Target: Excinuclease ABC subunit C, from the Bacteroidota/Chlorobiota group: MAHSVYILQSEENGRYCVGRSQNPERRVEHHNSTSTGFTARCRPWRLVFQQEFSTKDEAIQAEKLLKGWKSRKMTRYVVEGTIDLEERIGDT

Starting binder, a nanobody numbered sequentially along its chain: EVQLVESGGGLVQAGGSLRLFCAASGFTFSNYVMAWLRQAPGKRREWVALINLKGRALYADSVKDRFTISRDNAKNTVSLQMNSLKPEDTAIYFCARRGEVRYDLWGQGTQVTVSS

Modelled complex:
């Protein structure tokens, strides 16, 4: 069973959305078609990163780490490949 | 001059293969996420594939397992290997550089036509 962390980016304002899913493309479609409120003002959303982990625990740790930084700069480094999430969860 | 130039397009029968190339110049290529997008007649431009600075690739579901994006930072090139081509893959294919928020540099495009 695949355990993926994904990152979406708003083309409107550069905001990131981080999550876990077995189907990130369906999550992108959901965000772009059925989102309401402030997330609707960020459309369109684009998938810019996905990483599959061997275990659910690793994927959960990676998602928590990424969200815990609360930093667009750190998230961009993950997207660009400057930071490797799998390596970083091994540091904890 | 800062530019992207695509090549390798052409006419191919369904089931066939093509390899597209994109030559970059005028900027530090290895610092940018690169992508291929395509636009079929009468349709919106759509994302096809993306490759980050370290070679991690993403693909649209419609091309996954048939297309392979790769980069050569020494030669400042991005390529797209397209296998098992279908008539619905017919489009102008664009190489693009990803800026901080959106694609900020585009090539002129190369035509790919897949006949049945």
């Amino acid at each position: 069973m695949a355990h993926s962390v994904y990152i979406l980016q708003s083309e409107e304002n550069g905001r990131y959305c981080v999550g876990r899913s077995q189907n990130p493309e369906r999550r992108v479609e959901h965000h772009n078609s059925t989102s309401t409120g402030f997330t609707a003002r960020c459309r369109p959303w684009r998938l810019v990163f996905q990483q599959e982990f061997s275990t659910k625990d690793e994927a959960i740790q990676a998602e928590k780490l990424l969200k815990g930084w609360k930093s667009r700069k750190m998230t961009r480094y993950v997207v660009e490949g400057t930071i490797d999430l799998e390596e970083r969860i091994g540091d904890t | 001059e800062v530019q992207l130039v695509e090549s390798g397009g052409g006419l191919v029968q369904a089931g066939g293969s093509l390899r597209l190339f994109c030559a970059a110049s005028g900027f530090t290529f290895s610092n940018y996420v690169m992508a291929w997008l395509r636009q079929a007649p009468g349709k919106r431009r759509e994302w096809v594939a993306l490759i980050n600075l370290k070679g991690r690739a993403l693909y649209a579901d419609s091309v996954k397992d048939r297309f392979t994006i790769s980069r050569d930072n020494a030669k400042n090139t991005v390529s797209l290997q397209m296998n098992s081509l279908k008539p619905e893959d017919t489009a102008i294919y664009f190489c693009a550089r990803r800026g901080e928020v959106r694609y900020d540099l585009w090539g002129q495009g190369t035509q790919v036509t897949v006949s049945s």

All structures here are computed, and the effect of each replacement is inferred from a predicted interface rather than measured.

## Positions 53 and 56

What happens when the binder's CDR2 changes leucine 53 to valine and arginine 56 to glutamate?

Prediction: The calculation strongly disfavors this mutant, and no reliable pose emerges. In the starting design, Leu53 touches target Glu80 and shares a backbone hydrogen bond with it, while Arg56 lies against target Phe49 and Gln51. Either replacement could be responsible.

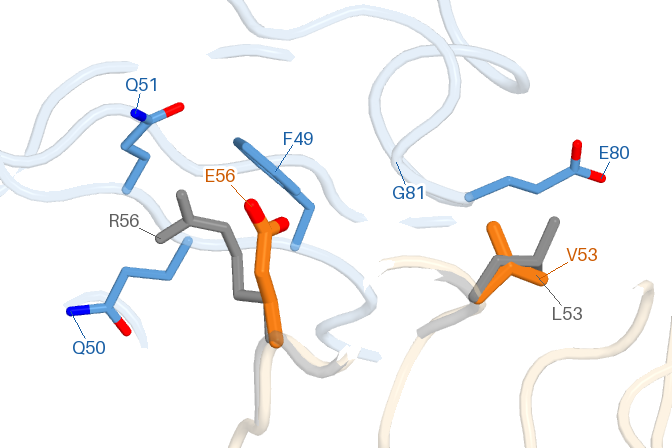
Leucine 53 to valine and arginine 56 to glutamate, overlaid on the earlier pose near target Phe49, Gln51 and Glu80, with old side chains gray, new ones orange and target residues blue. Only one of the repeated predictions is pictured each time, with dashes for its possible hydrogen bonds; the text counts only contacts that most of the models share.

## Position 52

How does asparagine 52 to methionine, in CDR2, fare?

Prediction: The modelled interaction gets much weaker, with no dependable placement of the binder. Asn52 hydrogen-bonds to the backbone of target Val79 and rests against Glu80. Methionine is longer and lacks the amide that probably anchors this spot.

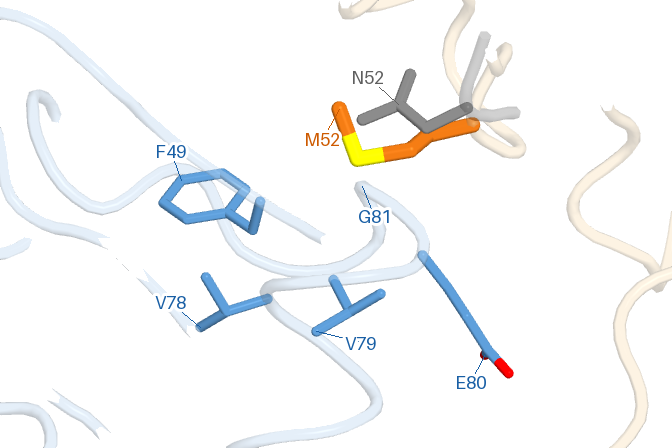
Asparagine 52 to methionine, beside target Val79 and Glu80.

## Positions 98 and 101

What follows from arginine 98 to leucine with valine 101 to isoleucine, both in CDR3?

Prediction: This pair is favored and becomes the baseline. Leu98 only grazes the target, giving up arginine's hydrogen bond to Gln9 and salt bridge with Glu11. Ile101 keeps target Gly14, exchanges Glu11 for Asn13 and adds a backbone hydrogen bond to Arg46. Binder Tyr103 also meets Arg46, while binder Arg102 loses its bond to the Glu11 backbone. Removing a positive charge near Arg46 may help, but neither replacement can be credited alone.

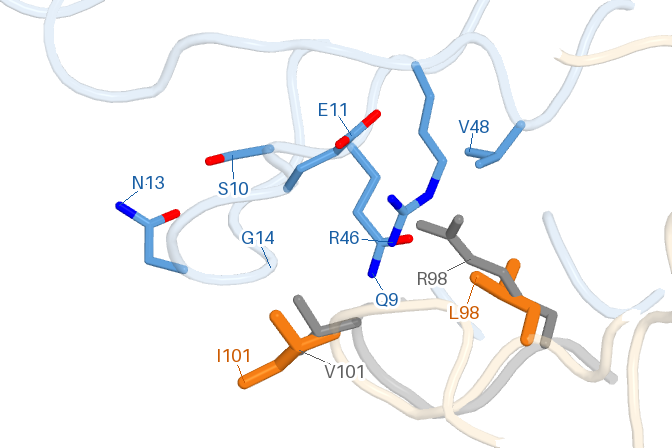
Arginine 98 to leucine and valine 101 to isoleucine, near target Gln9, Glu11, Gly14 and Arg46.

## Position 58

What does leucine 58 to valine do in CDR2?

Prediction: The modelled interaction strengthens, making this the new baseline. Both side chains cover the target strand from Leu47 to Gln50. The smaller valine may let the framework settle differently: binder Trp47 now reaches target Leu47, and binder Lys64 forms a salt bridge with target Glu25, while the like-charged binder Asp61 is less close to it.

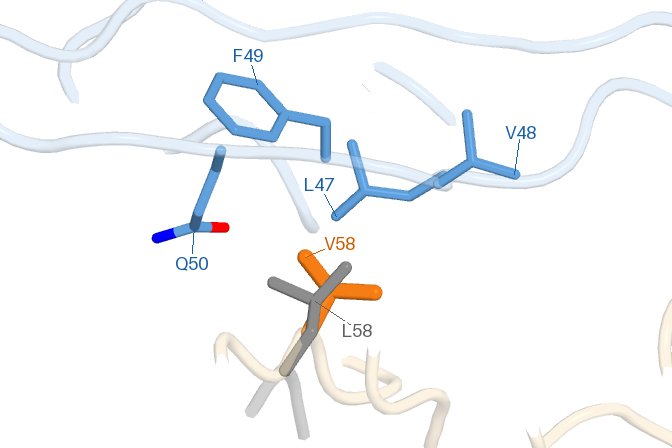
Leucine 58 to valine, against target Leu47 through Gln50.

## Positions 52 and 101

What comes of asparagine 52 to glutamine plus isoleucine 101 to leucine?

Prediction: The mutant is heavily disfavored, and its pose is uncertain. Glutamine keeps the amide but extends it, possibly spoiling the bond to target Val79. That would fit the methionine result, although leucine's different branching near target Asn13 and Gly14 could also contribute.

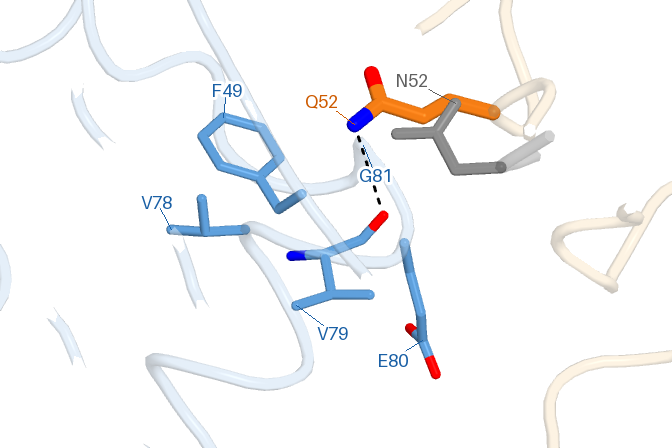
Asparagine 52 to glutamine, near target Val79 and Glu80.

## Position 98

What is the effect of leucine 98 to tryptophan?

Prediction: The computed interaction weakens. Where leucine hardly reaches the target, tryptophan hydrogen-bonds to Gln9 and presses on Gln9 and Val79. Binder Ile101, however, loses target Asn13, suggesting that the large ring displaces the loop.

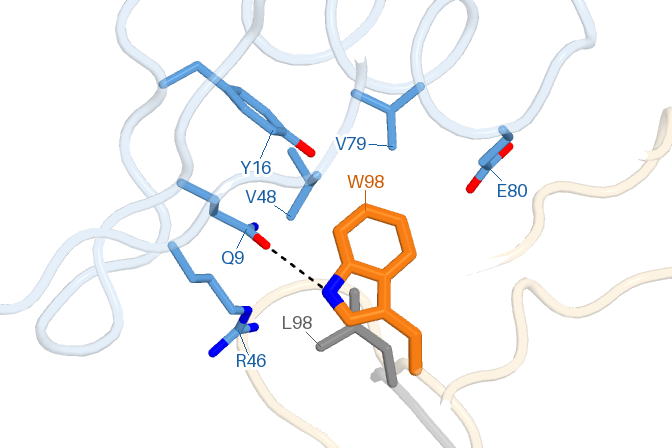
Leucine 98 to tryptophan, near target Gln9 and Val79.

## Position 58

How does the calculation treat valine 58 to threonine?

Prediction: It disfavors this replacement by a wide margin. Threonine retains only Gln50 of the target strand. Binder Asn52 loses its bond to target Val79, and binder Lys64 leaves target Glu25 as binder Asp61 approaches it. Since threonine and valine are similar in size, the hydroxyl probably suits this greasy patch poorly.

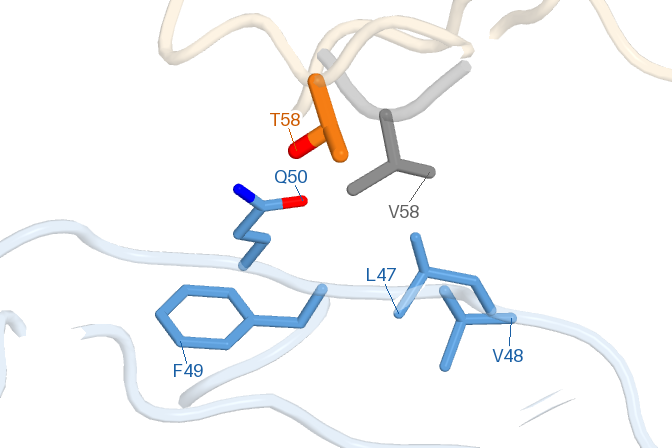
Valine 58 to threonine, beside target Leu47 through Gln50.

## Position 56

What about arginine 56 to threonine?

Prediction: A much weaker modelled interaction results. Arginine stretches across target Phe49 and Gln51, whereas threonine makes no lasting contact. Reach seems important, perhaps along with the attraction between a positive charge and an aromatic ring.

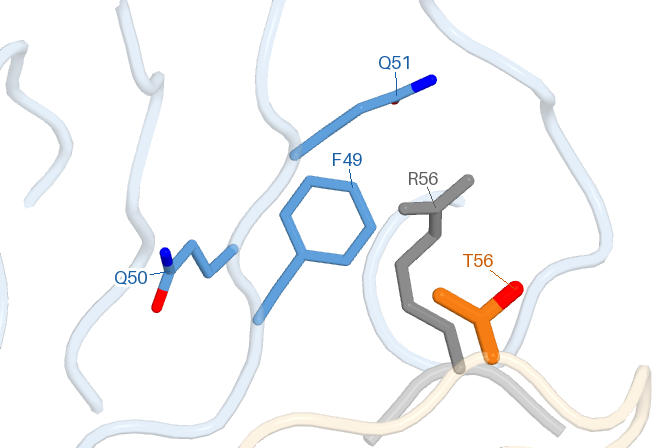
Arginine 56 to threonine, near target Phe49 and Gln51.

## Positions 33 and 58

What happens with valine 33 to isoleucine, in CDR1, and valine 58 to leucine?

Prediction: The modelled interaction is about unchanged, and the baseline stays. Ile33 adds target Val79 to the existing Glu80 contact. Leu58 covers the same strand as valine, but binder Trp47 and Lys64 lose their contacts, and binder Asp61 nears target Glu25, gaining a backbone hydrogen bond despite their like charges. A gain at 33 may offset a loss at 58.

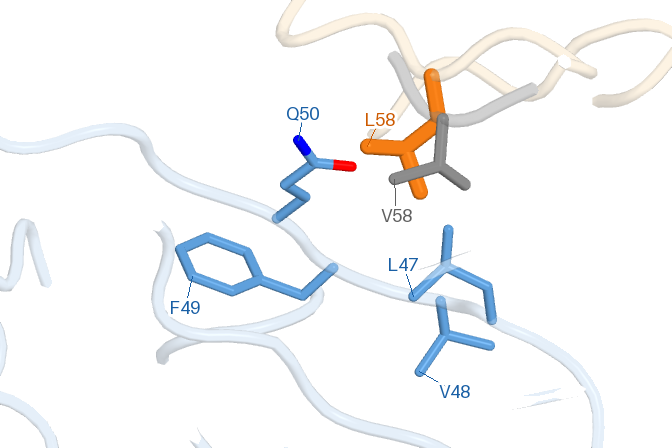
Valine 58 to leucine, along target Leu47 through Gln50.

## Positions 53 and 101

How do leucine 53 to isoleucine and isoleucine 101 to threonine fare together?

Prediction: The pair is disfavored. Ile53 preserves the contacts with target Glu80 and adds Gly81. Thr101 keeps target Gly14 and the backbone bond to Arg46 but loses Asn13. That lost packing may matter, though the two effects cannot be separated.

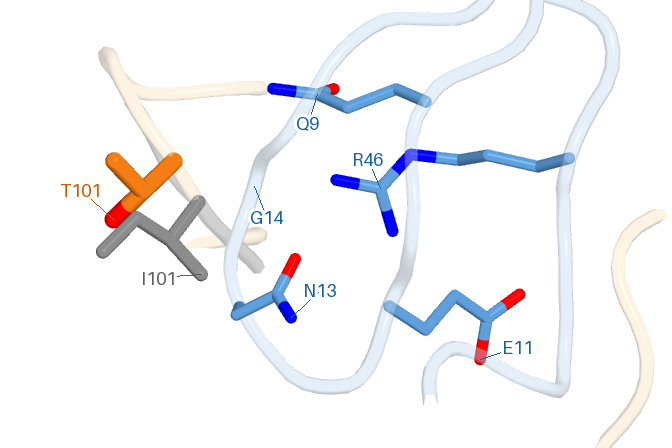
Isoleucine 101 to threonine, near target Asn13, Gly14 and Arg46.

## Position 33

What does valine 33 to leucine bring?

Prediction: The calculation favors it, and it joins the baseline. Leucine rests on target Glu80 as valine does, and binder Leu98 now lies against target Arg46. The longer side chain may seat CDR1 and CDR3 more snugly.

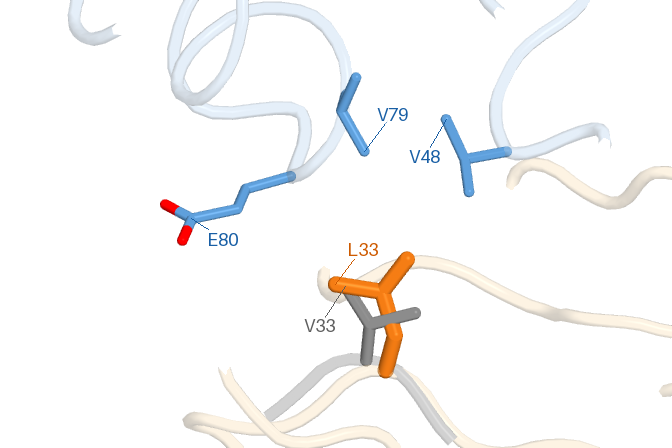
Valine 33 to leucine, near target Val79 and Glu80.

## Position 50

What follows from leucine 50 to phenylalanine, in CDR2?

Prediction: The modelled interaction weakens sharply. Both residues touch target Val48, so the contacts do not explain the drop. The rigid ring may be too bulky here.

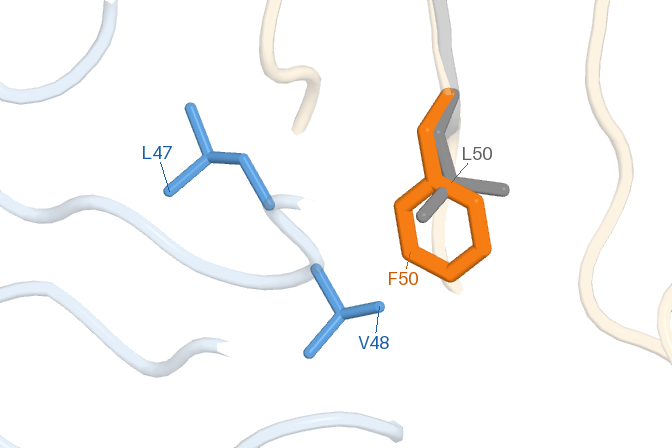
Leucine 50 to phenylalanine, beside target Leu47 and Val48.

## Position 50

And leucine 50 to valine?

Prediction: This mutant is disfavored, though less severely. Valine loses target Val48 and only brushes Leu47, although binder Leu33 gains target Val79. With larger and smaller residues both faring worse, leucine appears to match the space.

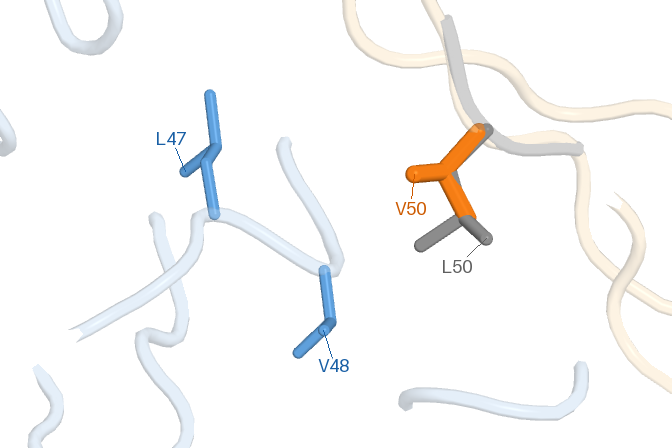
Leucine 50 to valine, near target Leu47 and Val48.

## Position 59

What is the result of tyrosine 59 to phenylalanine, in CDR2?

Prediction: The calculation is essentially indifferent, so Tyr59 stays. Either ring only skims target Glu25 and Leu47, which suggests the hydroxyl contributes little.

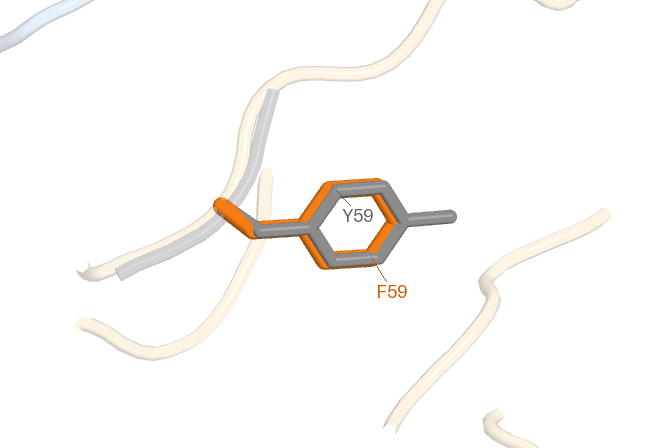
Tyrosine 59 to phenylalanine, with no target residue near enough to draw.

## Position 53

How does leucine 53 to phenylalanine compare with the baseline?

Prediction: It comes out about level and is not carried forward. Phenylalanine keeps both the packing and the backbone hydrogen bond with target Glu80. A bond between main chains needs no particular side chain, which may explain the tolerance.

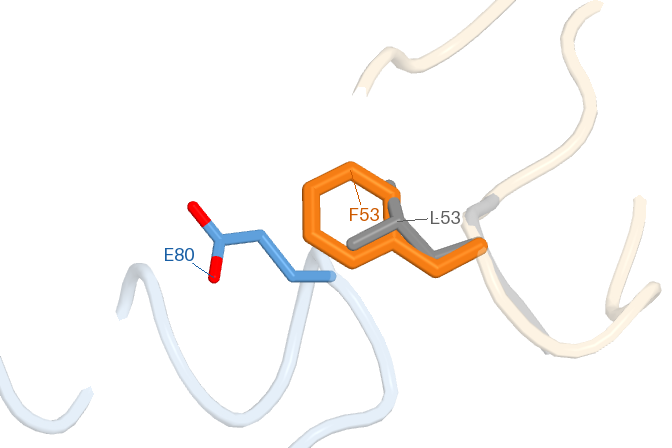
Leucine 53 to phenylalanine, beside target Glu80.

## Positions 50 and 58

What comes of leucine 50 to glutamine with valine 58 to glutamate?

Prediction: The modelled interaction is far weaker, and no convincing pose is found. Both baseline residues touch target Val48. Burying an amide and a charge there would probably cost their bonds to water, though either alone might explain the result.

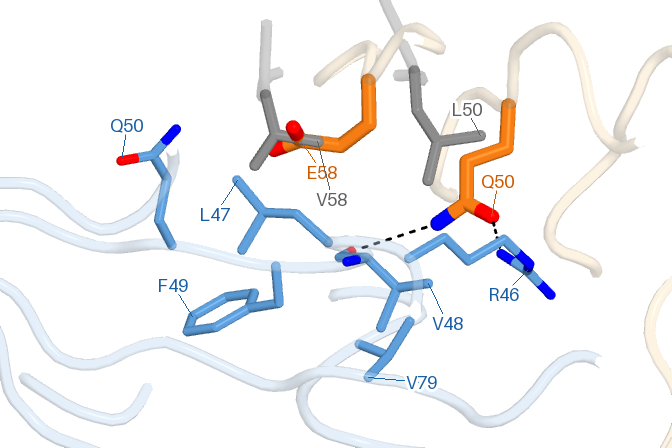
Leucine 50 to glutamine and valine 58 to glutamate, near target Leu47 through Gln50.

## Position 101

What does isoleucine 101 to phenylalanine do?

Prediction: The computed interaction holds roughly steady, and Ile101 remains. The ring keeps isoleucine's contacts and adds target Gln9, Glu11 and Glu12, while binder Tyr103 packs against target Arg46. Binder Glu100 loses its salt bridge with target Arg76, possibly cancelling those gains.

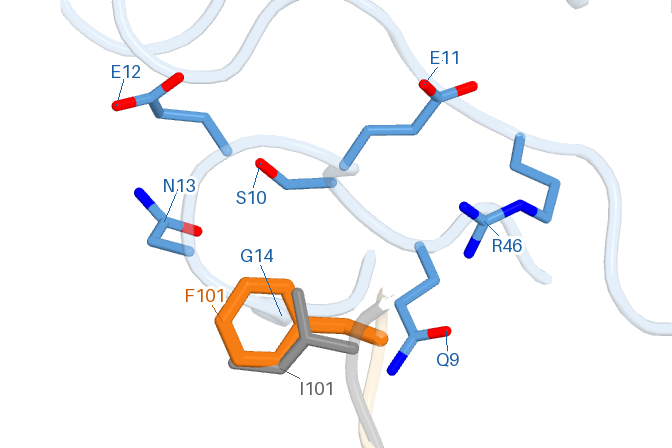
Isoleucine 101 to phenylalanine, near target Gln9 through Gly14 and Arg46.

## Positions 33 and 53

What happens with leucine 33 to phenylalanine and leucine 53 to phenylalanine?

Prediction: The calculation strongly disfavors the pair and yields no trustworthy pose. Both leucines lie against target Glu80. Because Phe53 alone is tolerated, the likely cause is crowding by Phe33, by itself or with the second ring.

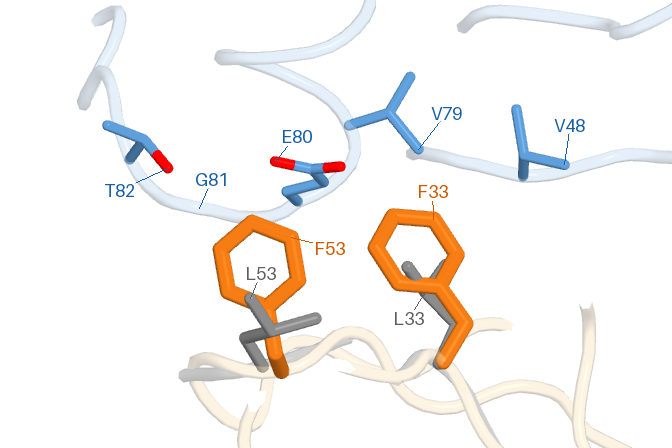
Leucine 33 to phenylalanine and leucine 53 to phenylalanine, overlaid on the baseline pose near target Val79 and Glu80.

## What the target wants from a binder

The best design combines valine 33 to leucine, leucine 58 to valine, arginine 98 to leucine and valine 101 to isoleucine. Its predicted interface is confident, and the calculation greatly favors it over the start.

Final sequence: EVQLVESGGGLVQAGGSLRLFCAASGFTFSNYLMAWLRQAPGKRREWVALINLKGRAVYADSVKDRFTISRDNAKNTVSLQMNSLKPEDTAIYFCARLGEIRYDLWGQGTQVTVSS

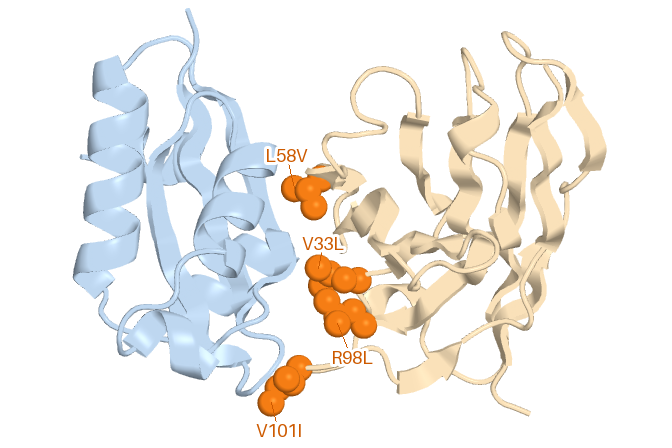
The final complex, with the target pale blue, the binder pale orange and side chains that differ from the start as orange spheres.

Along the target's Leu47 to Gln51 strand, the predictions favor closely sized aliphatic residues, binder Leu50 and Val58, with the long Arg56 reaching Phe49 and Gln51. Around target Val79 and Glu80, they favor the short amide of binder Asn52, leucine at 33, and leucine or phenylalanine at 53.

In CDR3, they favor a moderate hydrophobic residue at 98, beside target Arg46, and isoleucine or phenylalanine at 101, against target Asn13 and Gly14. Binder Glu100 and Lys64, neither of them varied, form modelled salt bridges with target Arg76 and Glu25 respectively.

The predictions argue against longer residues at 52, a short one at 56, polar residues on the Val48 patch, and aromatic bulk at 50, 98 and probably 33, even where a ring adds contacts.